User: The target is a Streptomyces NUDIX hydrolase: MSDVVRRSARAILLDGEELVLIKRTKPGREPYWVTVGGGVEADDDTIEAALHREVFEELGGTVDRAELVYLITDQLNGGIGVQYIFAPRLVAMDLTARTGTEFSKPERGAPTRSSGSRSLAMPSVN

The starting design is a 90-residue minibinder: EITISFPSLGLTLIITIDPDTDIVRIRIKKQKGAKRKKTPTEEDIEEALEAIKEASKKSGSQNNLPQDAMSPPQQKILEAIIDYLFSLAQ

A model of the two together, with the target as the first chain:
């Protein structure tokens, strides 16, 4: 039986009747659209907490009622990845607060929202 | 705007992409007409997945590579989202 080696939280975000996704572009690759979300980190108290953090980082957004609606597993190197798919309610979105936009500086030690809190993010304890 | 029609399901997706924020918004509209199919088949979901994947590729720059960039786990997530959206539209 393979061990779970990665967990991620993803949001099916509805703003009113519209689904919200993010377009990603990487050098040398075609653009693609992804759900808001990402990997669960050691500092996340729960998988739901990771969802809230990712929505804030990627949209400057706030959600509530994070209901788990889908669970996806996949084979990874060294184990199983589990993706937790939530359908939360989008309460607010302030795109000026995004850390993943062009306003995100590549500076080392640059304060984000209190750089100390970000630097306390610990690796997964698996 | 990008419009994707699924006559077999009686649905249209309306997709907008904000180039300043890279936010993609997808809205579902019911098509006017006599469409009684309420349950999408596996083939319907696959057709929707491929259409959305093609639209995502065309949303990019002139330097796009002509191959699938979406990994199998990302495709599974997108399939789940499509299924969820179609269930809401029913």
């Amino acid at each position: 039986m393979s061990d779970v080696v990665r967990r991620s939280a993803r949001a099916i975000l509805l703003d009113g009747e519209e689904l919200v996704l993010i377009k990603r572009t990487k050098p040398g690759r075609e653009p693609y659209w992804v759900t808001v979300g990402g990997g669960v980190e050691a500092d996340d108290d729960t998988i739901e907490a990771a969802l809230h953090r990712e929505v804030f980082e990627e949209l400057g957004g706030t959600v509530d009622r994070a209901e788990l609606v889908y669970l996806i597993t996949d084979q990874l190197n060294g184990g199983i990845g589990v993706q937790y798919i939530f359908a939360p309610r989008l309460v607010a979105m302030d795109l000026t607060a995004r850390t993943g936009t062009e306003f995100s500086k590549p500076e080392r030690g640059a304060p984000t929202r209190s750089s100390g809190s970000r630097s306390l993010a610990m690796p997964s304890v698996n | 705007e990008i419009t994707i029609s699924f006559p077999s399901l009686g649905l249209t997706l309306i997709i907008t992409i904000d180039p300043d924020t890279d936010i993609v918004r997808i809205r579902i509209k019911k098509q006017k007409g006599a469409k009684r199919k309420k349950t999408p088949t596996e083939e319907d979901i696959e057709e929707a997945l491929e259409a959305i994947k093609e639209a995502s590729k065309k949303s990019g720059s002139q330097n796009n590579l002509p191959q699938d960039a979406m990994s199998p786990p990302q495709q599974k997530i997108l399939e789940a989202i499509i299924d969820y959206l179609f269930s809401l539209a029913q």

How does it sit on the target?

Advisor: All structures and binding effects here are computed predictions, not measurements. The binder's third strand pairs with a target strand: D22, V24 and I26 make backbone hydrogen bonds to target K23, L21 and L19. Binder I15, I17, V24 and the first helix surround target W33. The second helix lies across the target's sheet, with binder I77, I81 and Y84 covering a patch that includes target I12, L19 and T35.

User: What does the binder loop mutation L65M do?

Advisor: Predicted affinity is essentially unchanged. Leucine rests against target G28, while methionine only grazes it, so the longer chain finds nothing new to hold. The starting design remains the baseline.

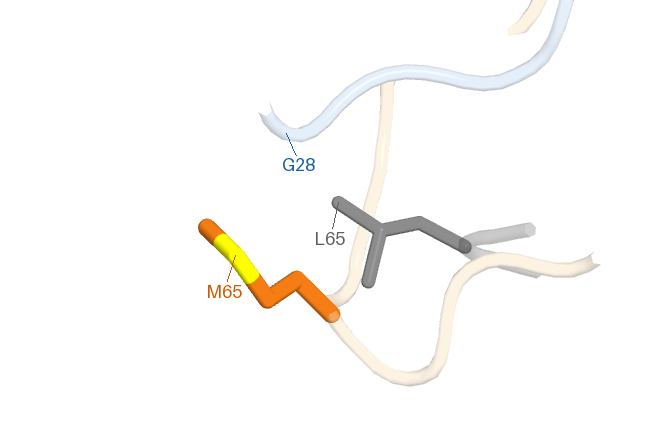
L65M near target G28, with the old binder overlaid on the new pose, the old side chain gray, the new one orange and target residues blue. Throughout, dashed lines are the polar contacts of just the one model drawn; the text follows the consensus of the predictions, so the two can differ.

User: And M70Y, further along the loop?

Advisor: The modelled interface improves. Methionine hardly reaches target Y32 and W33, whereas tyrosine lies against Y32 and hydrogen-bonds to the W33 backbone. Its ring and hydroxyl probably anchor the loop together. M70Y joins the baseline.

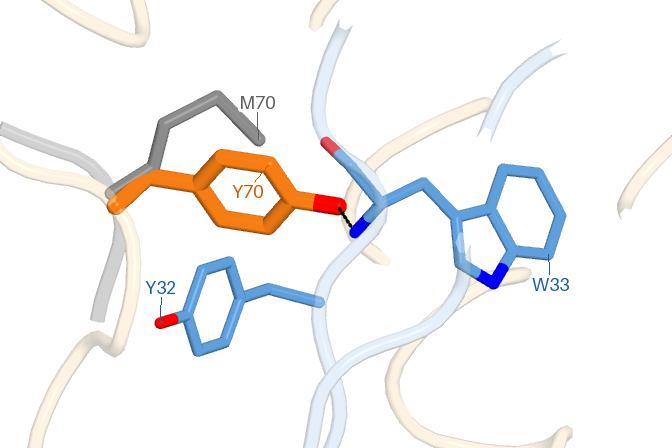
M70Y with target Y32 and W33.

User: What about R27P in the third strand?

Advisor: This design ranks lower. Proline contacts target E18 more closely than arginine does, but binder T21 loses target L95 and R98, and binder L88 loses target L14. Proline's constrained backbone may shift the strand, although binder I28 gains a backbone hydrogen bond to target E17.

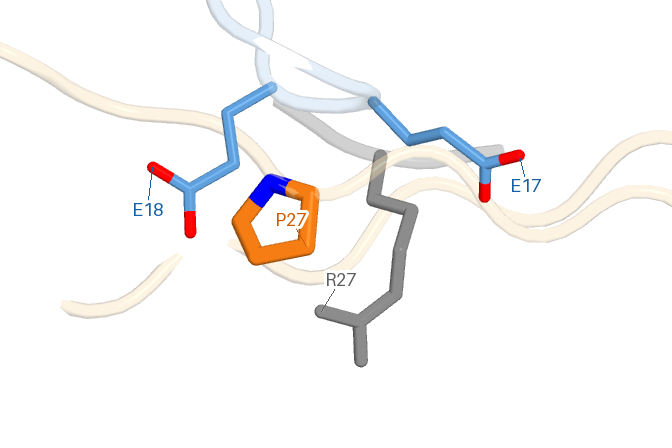
R27P with target E17 and E18.

User: How does I77M/Y84F in the second helix fare?

Advisor: It ranks about level and is not kept. Methionine retains target T35 and adds V34, but gives up R10, Q83 and I85. Phenylalanine preserves tyrosine's nonpolar contacts and adds target L14, while a backbone hydrogen bond to target Y70 disappears. The gains and losses may cancel.

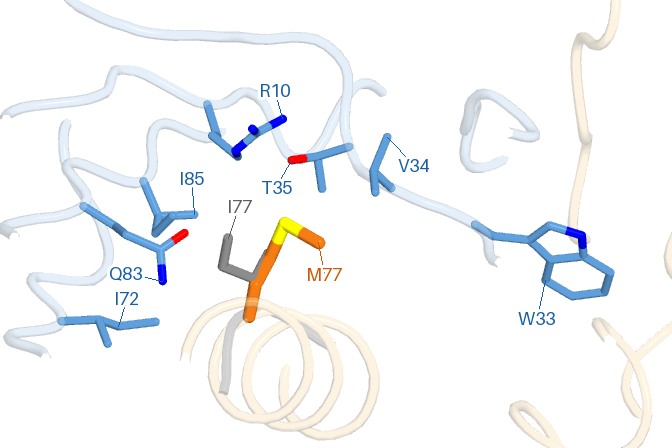
I77M with target R10, V34, T35, Q83 and I85.

User: What happens with S56V/A80K, one mutation in each helix?

Advisor: Predicted affinity falls. Serine contacts target W33, and valine adds K23, P31 and Y32. Lysine keeps alanine's contact with target Y70 and adds I72. However, binder I15, I17 and V24 all lose target W33. The branched valine may disturb that cluster, though its effect cannot be separated from the lysine's.

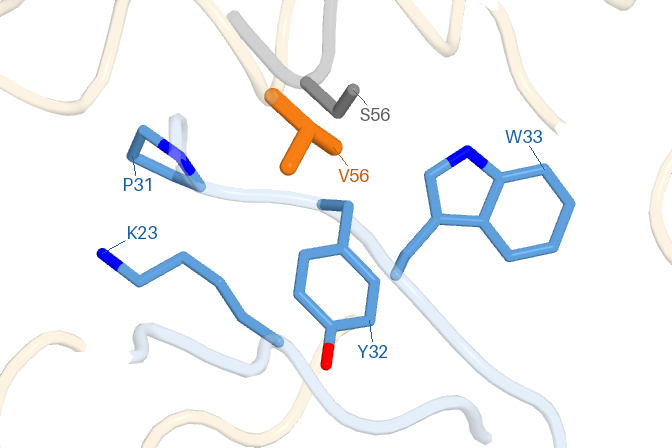
S56V with target K23, P31, Y32 and W33.

User: And V24L/K76R, in the third strand and second helix?

Advisor: The predicted effect is negative. Leucine preserves the strand pairing but loses valine's contact with target K23. Arginine trades lysine's contact with target I72 for a salt bridge to D74. Binder I15 and A55 lose target W33, perhaps through crowding by leucine, but either mutation could be responsible.

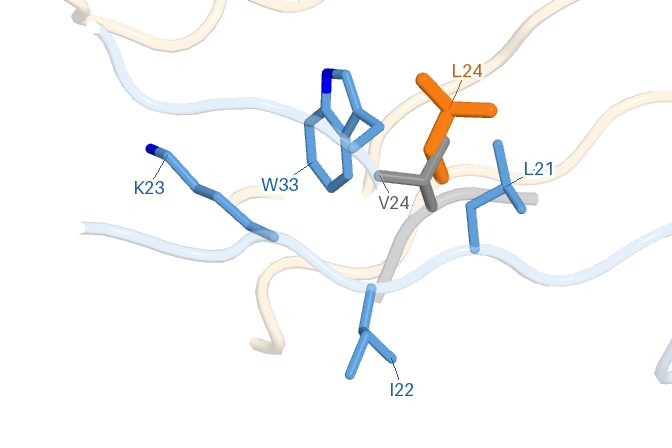
V24L with target L21, I22, K23 and W33.

User: What does V24E do alone?

Advisor: The design is predicted to bind far more weakly. The backbone hydrogen bond to target L21 survives, as does contact with W33, but valine's packing against L21 and K23 is gone. Binder I15 and I52 also lose target W33. A carboxylate is probably costly to bury in such nonpolar surroundings.

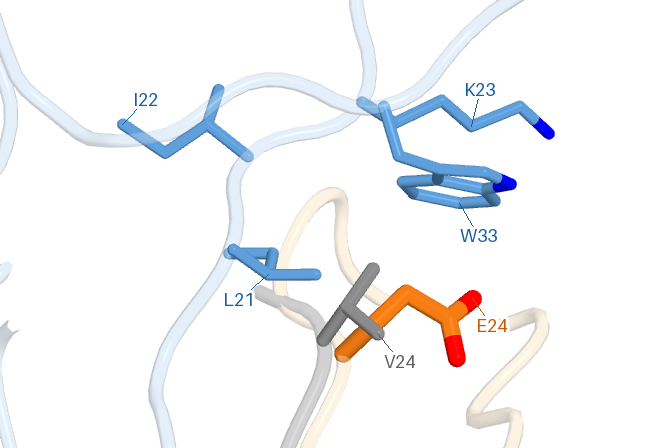
V24E with target L21, I22, K23 and W33.

User: How about D22E/S59E, in the third strand and first helix?

Advisor: The predicted effect is neutral, so the baseline stays. Position 22 still pairs with target K23 through its backbone, which needs no particular side chain. Binder E59 loses serine's hydrogen bonds to target K23 and W33. The contacts do not explain why this costs so little.

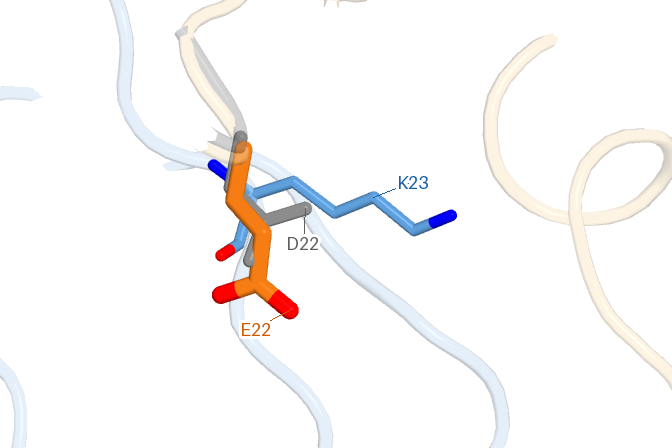
D22E with target K23.

User: What about K57V/Q74L, across both helices?

Advisor: The modelled interface deteriorates sharply. Valine loses lysine's contact with target E30, while position 74 goes from brushing target Y32 and V34 to brushing W33. The pose shifts, and binder S59 loses its hydrogen bonds to target K23 and W33. Removing a positive charge near target E30 may contribute, but neither mutation appears alone.

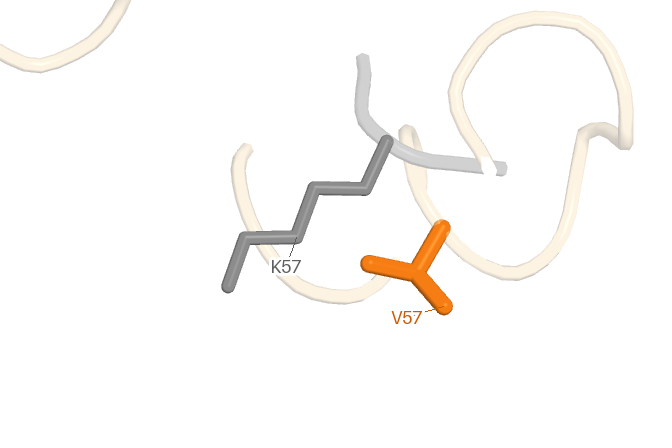
K57V, with the old binder overlaid on the new pose and no target residue close enough to draw.

User: And Q74N/L78Y in the second helix?

Advisor: It ranks below the baseline. Asparagine loses glutamine's faint contacts. The new tyrosine settles against target W33, which leucine scarcely reaches, and hydrogen-bonds to its backbone. Meanwhile, binder Y70 loses its own bond to that backbone and its contact with target Y32. The two binder tyrosines may compete for one site.

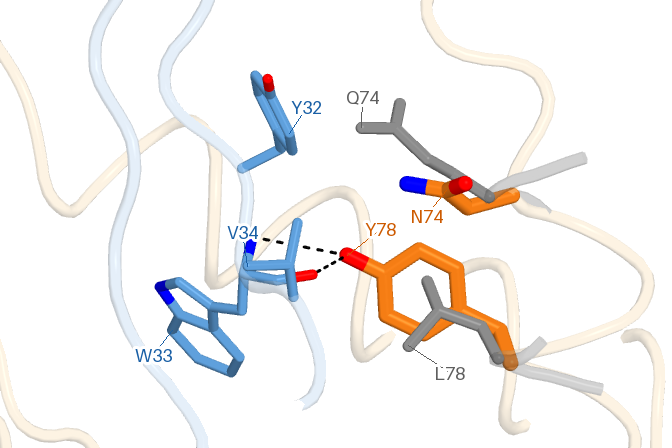
Q74N/L78Y with target Y32, W33 and V34.

User: What does I26R do in the third strand?

Advisor: Predicted affinity falls steeply. Isoleucine meets target L19 through both backbone and side chain. With arginine, the binder cannot be placed reliably, so there are no new contacts to interpret. A long, charged side chain probably suits this hydrophobic spot poorly.

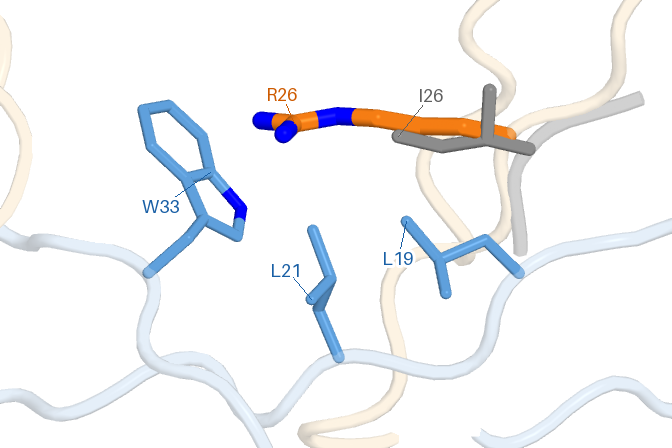
I26R with target L19, L21 and W33.

User: How does K76W in the second helix fare?

Advisor: It ranks far lower. Tryptophan keeps lysine's contact with target I72 and adds D74, but cannot complement that residue's negative charge. Binder A69 loses target Y32, and binder Y70 loses its hydrogen bond to target W33. The bulky ring may therefore unsettle the neighboring loop.

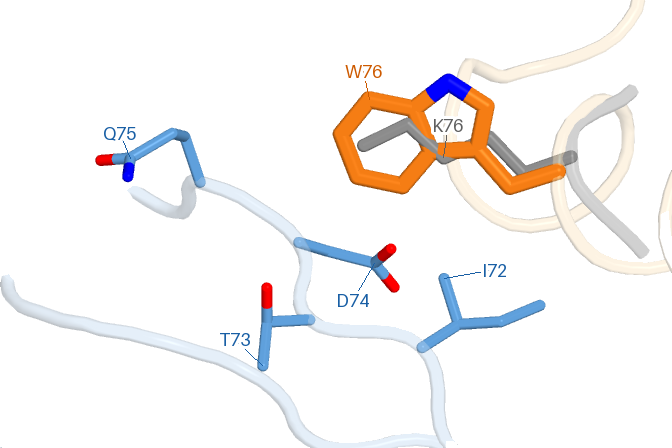
K76W with target I72, T73, D74 and Q75.

User: What about I26V/Y70E, in the third strand and the loop?

Advisor: The predicted effect is strongly negative. Valine keeps isoleucine's backbone bond and side-chain contact with target L19. Glutamate loses tyrosine's hold on target Y32 and W33, and binder A69 also leaves target Y32. This points to the loop as the likelier cause, although a cost from valine cannot be excluded.

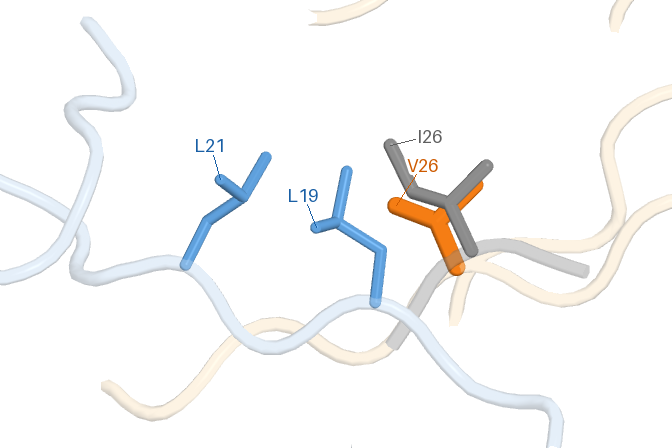
I26V with target L19 and L21.

User: And Q74E in the second helix?

Advisor: Predicted affinity holds steady. Glutamate sits more firmly against target Y32 than glutamine does, while binder I81 loses target I12 and L19, possibly offsetting the gain. The mutation is not carried forward.

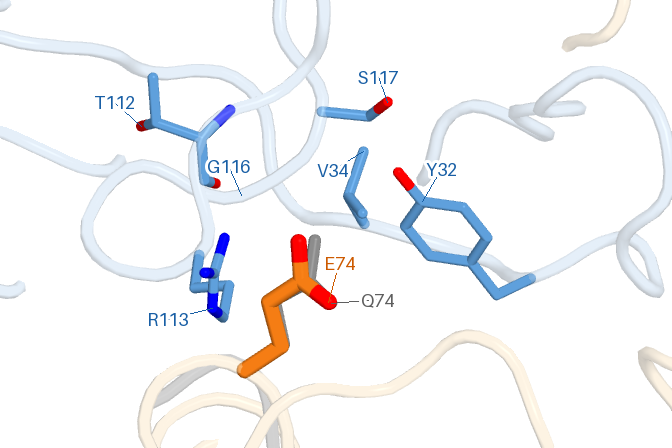
Q74E with nearby target residues, including Y32, V34 and R113.

User: What does I52M do in the first helix?

Advisor: The ranking hardly moves, and the baseline stays. Methionine lies against target W33 as isoleucine does, suggesting that either hydrophobic side chain can serve here.

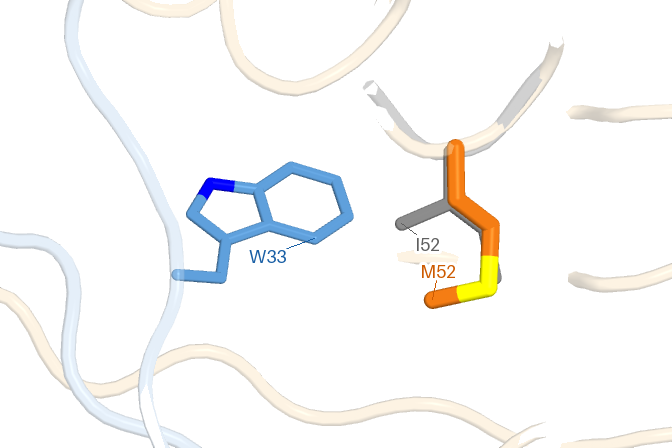
I52M with target W33.

User: How about A55R/S56I in the same helix?

Advisor: This design is predicted to bind more weakly. Arginine loses alanine's contact with target W33 and finds no stable partner. Isoleucine keeps serine's contact with target W33 and adds P31 and Y32, but binder I15, I17 and V24 lose the tryptophan. The same loss accompanies S56V/A80K, hinting that branching at 56 disrupts the cluster, though neither design isolates it.

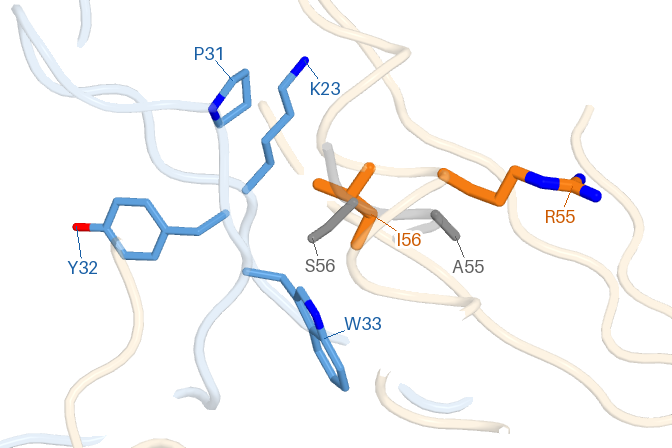
A55R/S56I with target K23, P31, Y32 and W33.

User: What happens with I77N/I81A in the second helix?

Advisor: Predicted affinity rises, and both mutations join the baseline. Isoleucine 77 contacts target R10, T35, Q83 and I85; asparagine keeps R10 and hydrogen-bonds to T35 and Q83. Alanine 81 retains target I12 and L19 while releasing T35, and binder L78 now reaches target L21. An amide plausibly suits this polar patch, and alanine may let the helix settle, but their contributions cannot be separated.

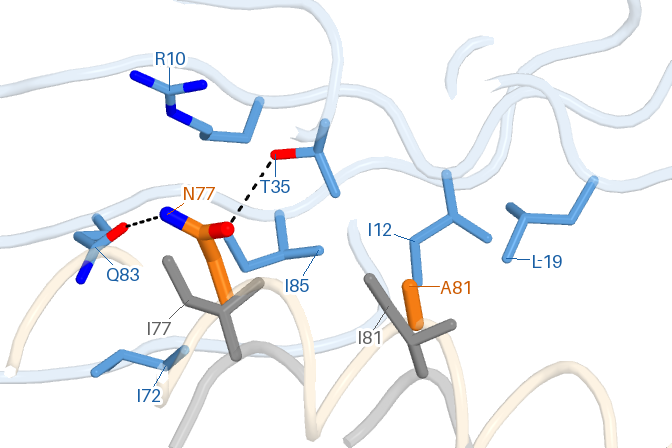
I77N/I81A with target R10, I12, L19, T35, Q83 and I85.

User: Which design is best overall?

Advisor: M70Y/I77N/I81A ranks far above the start, and its interface is predicted with confidence. Its sequence is: EITISFPSLGLTLIITIDPDTDIVRIRIKKQKGAKRKKTPTEEDIEEALEAIKEASKKSGSQNNLPQDAYSPPQQKNLEAAIDYLFSLAQ

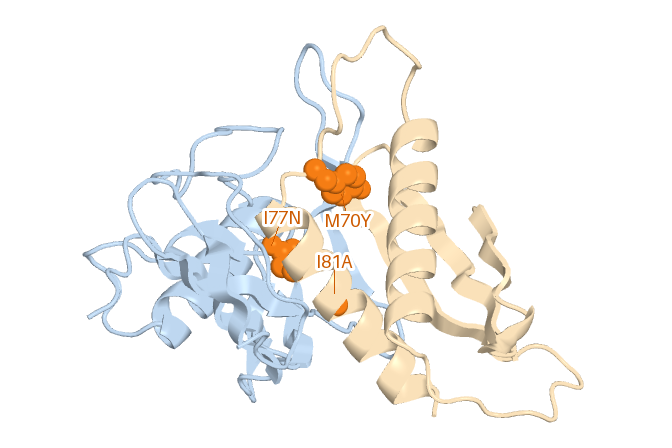
The final complex, with the target pale blue, the binder pale orange and side chains that differ from the start as orange spheres.

User: What does this target want from a binder?

Advisor: The predictions favor a strand paired with target L19, L21 and K23, carrying hydrophobic side chains such as binder V24 and I26. Around target W33, they favor nonpolar binder residues at 15, 17 and 52, and probably small ones at 55 and 56. Tyrosine is preferred at binder position 70, where it meets target Y32 and the W33 backbone. In the second helix, they favor N77 together with A81, offering hydrogen bonds to target T35 and Q83, while binder K76 sits by target D74 and binder Y84 covers the nonpolar patch around target I12.

They disfavor glutamate at binder position 24, arginine at 26, proline at 27 and tryptophan at 76. Paired mutations also suggest caution about branching at 56, removing the lysine at 57 or adding a tyrosine at 78. New local contacts tend not to raise predicted affinity when existing ones around target W33 are lost.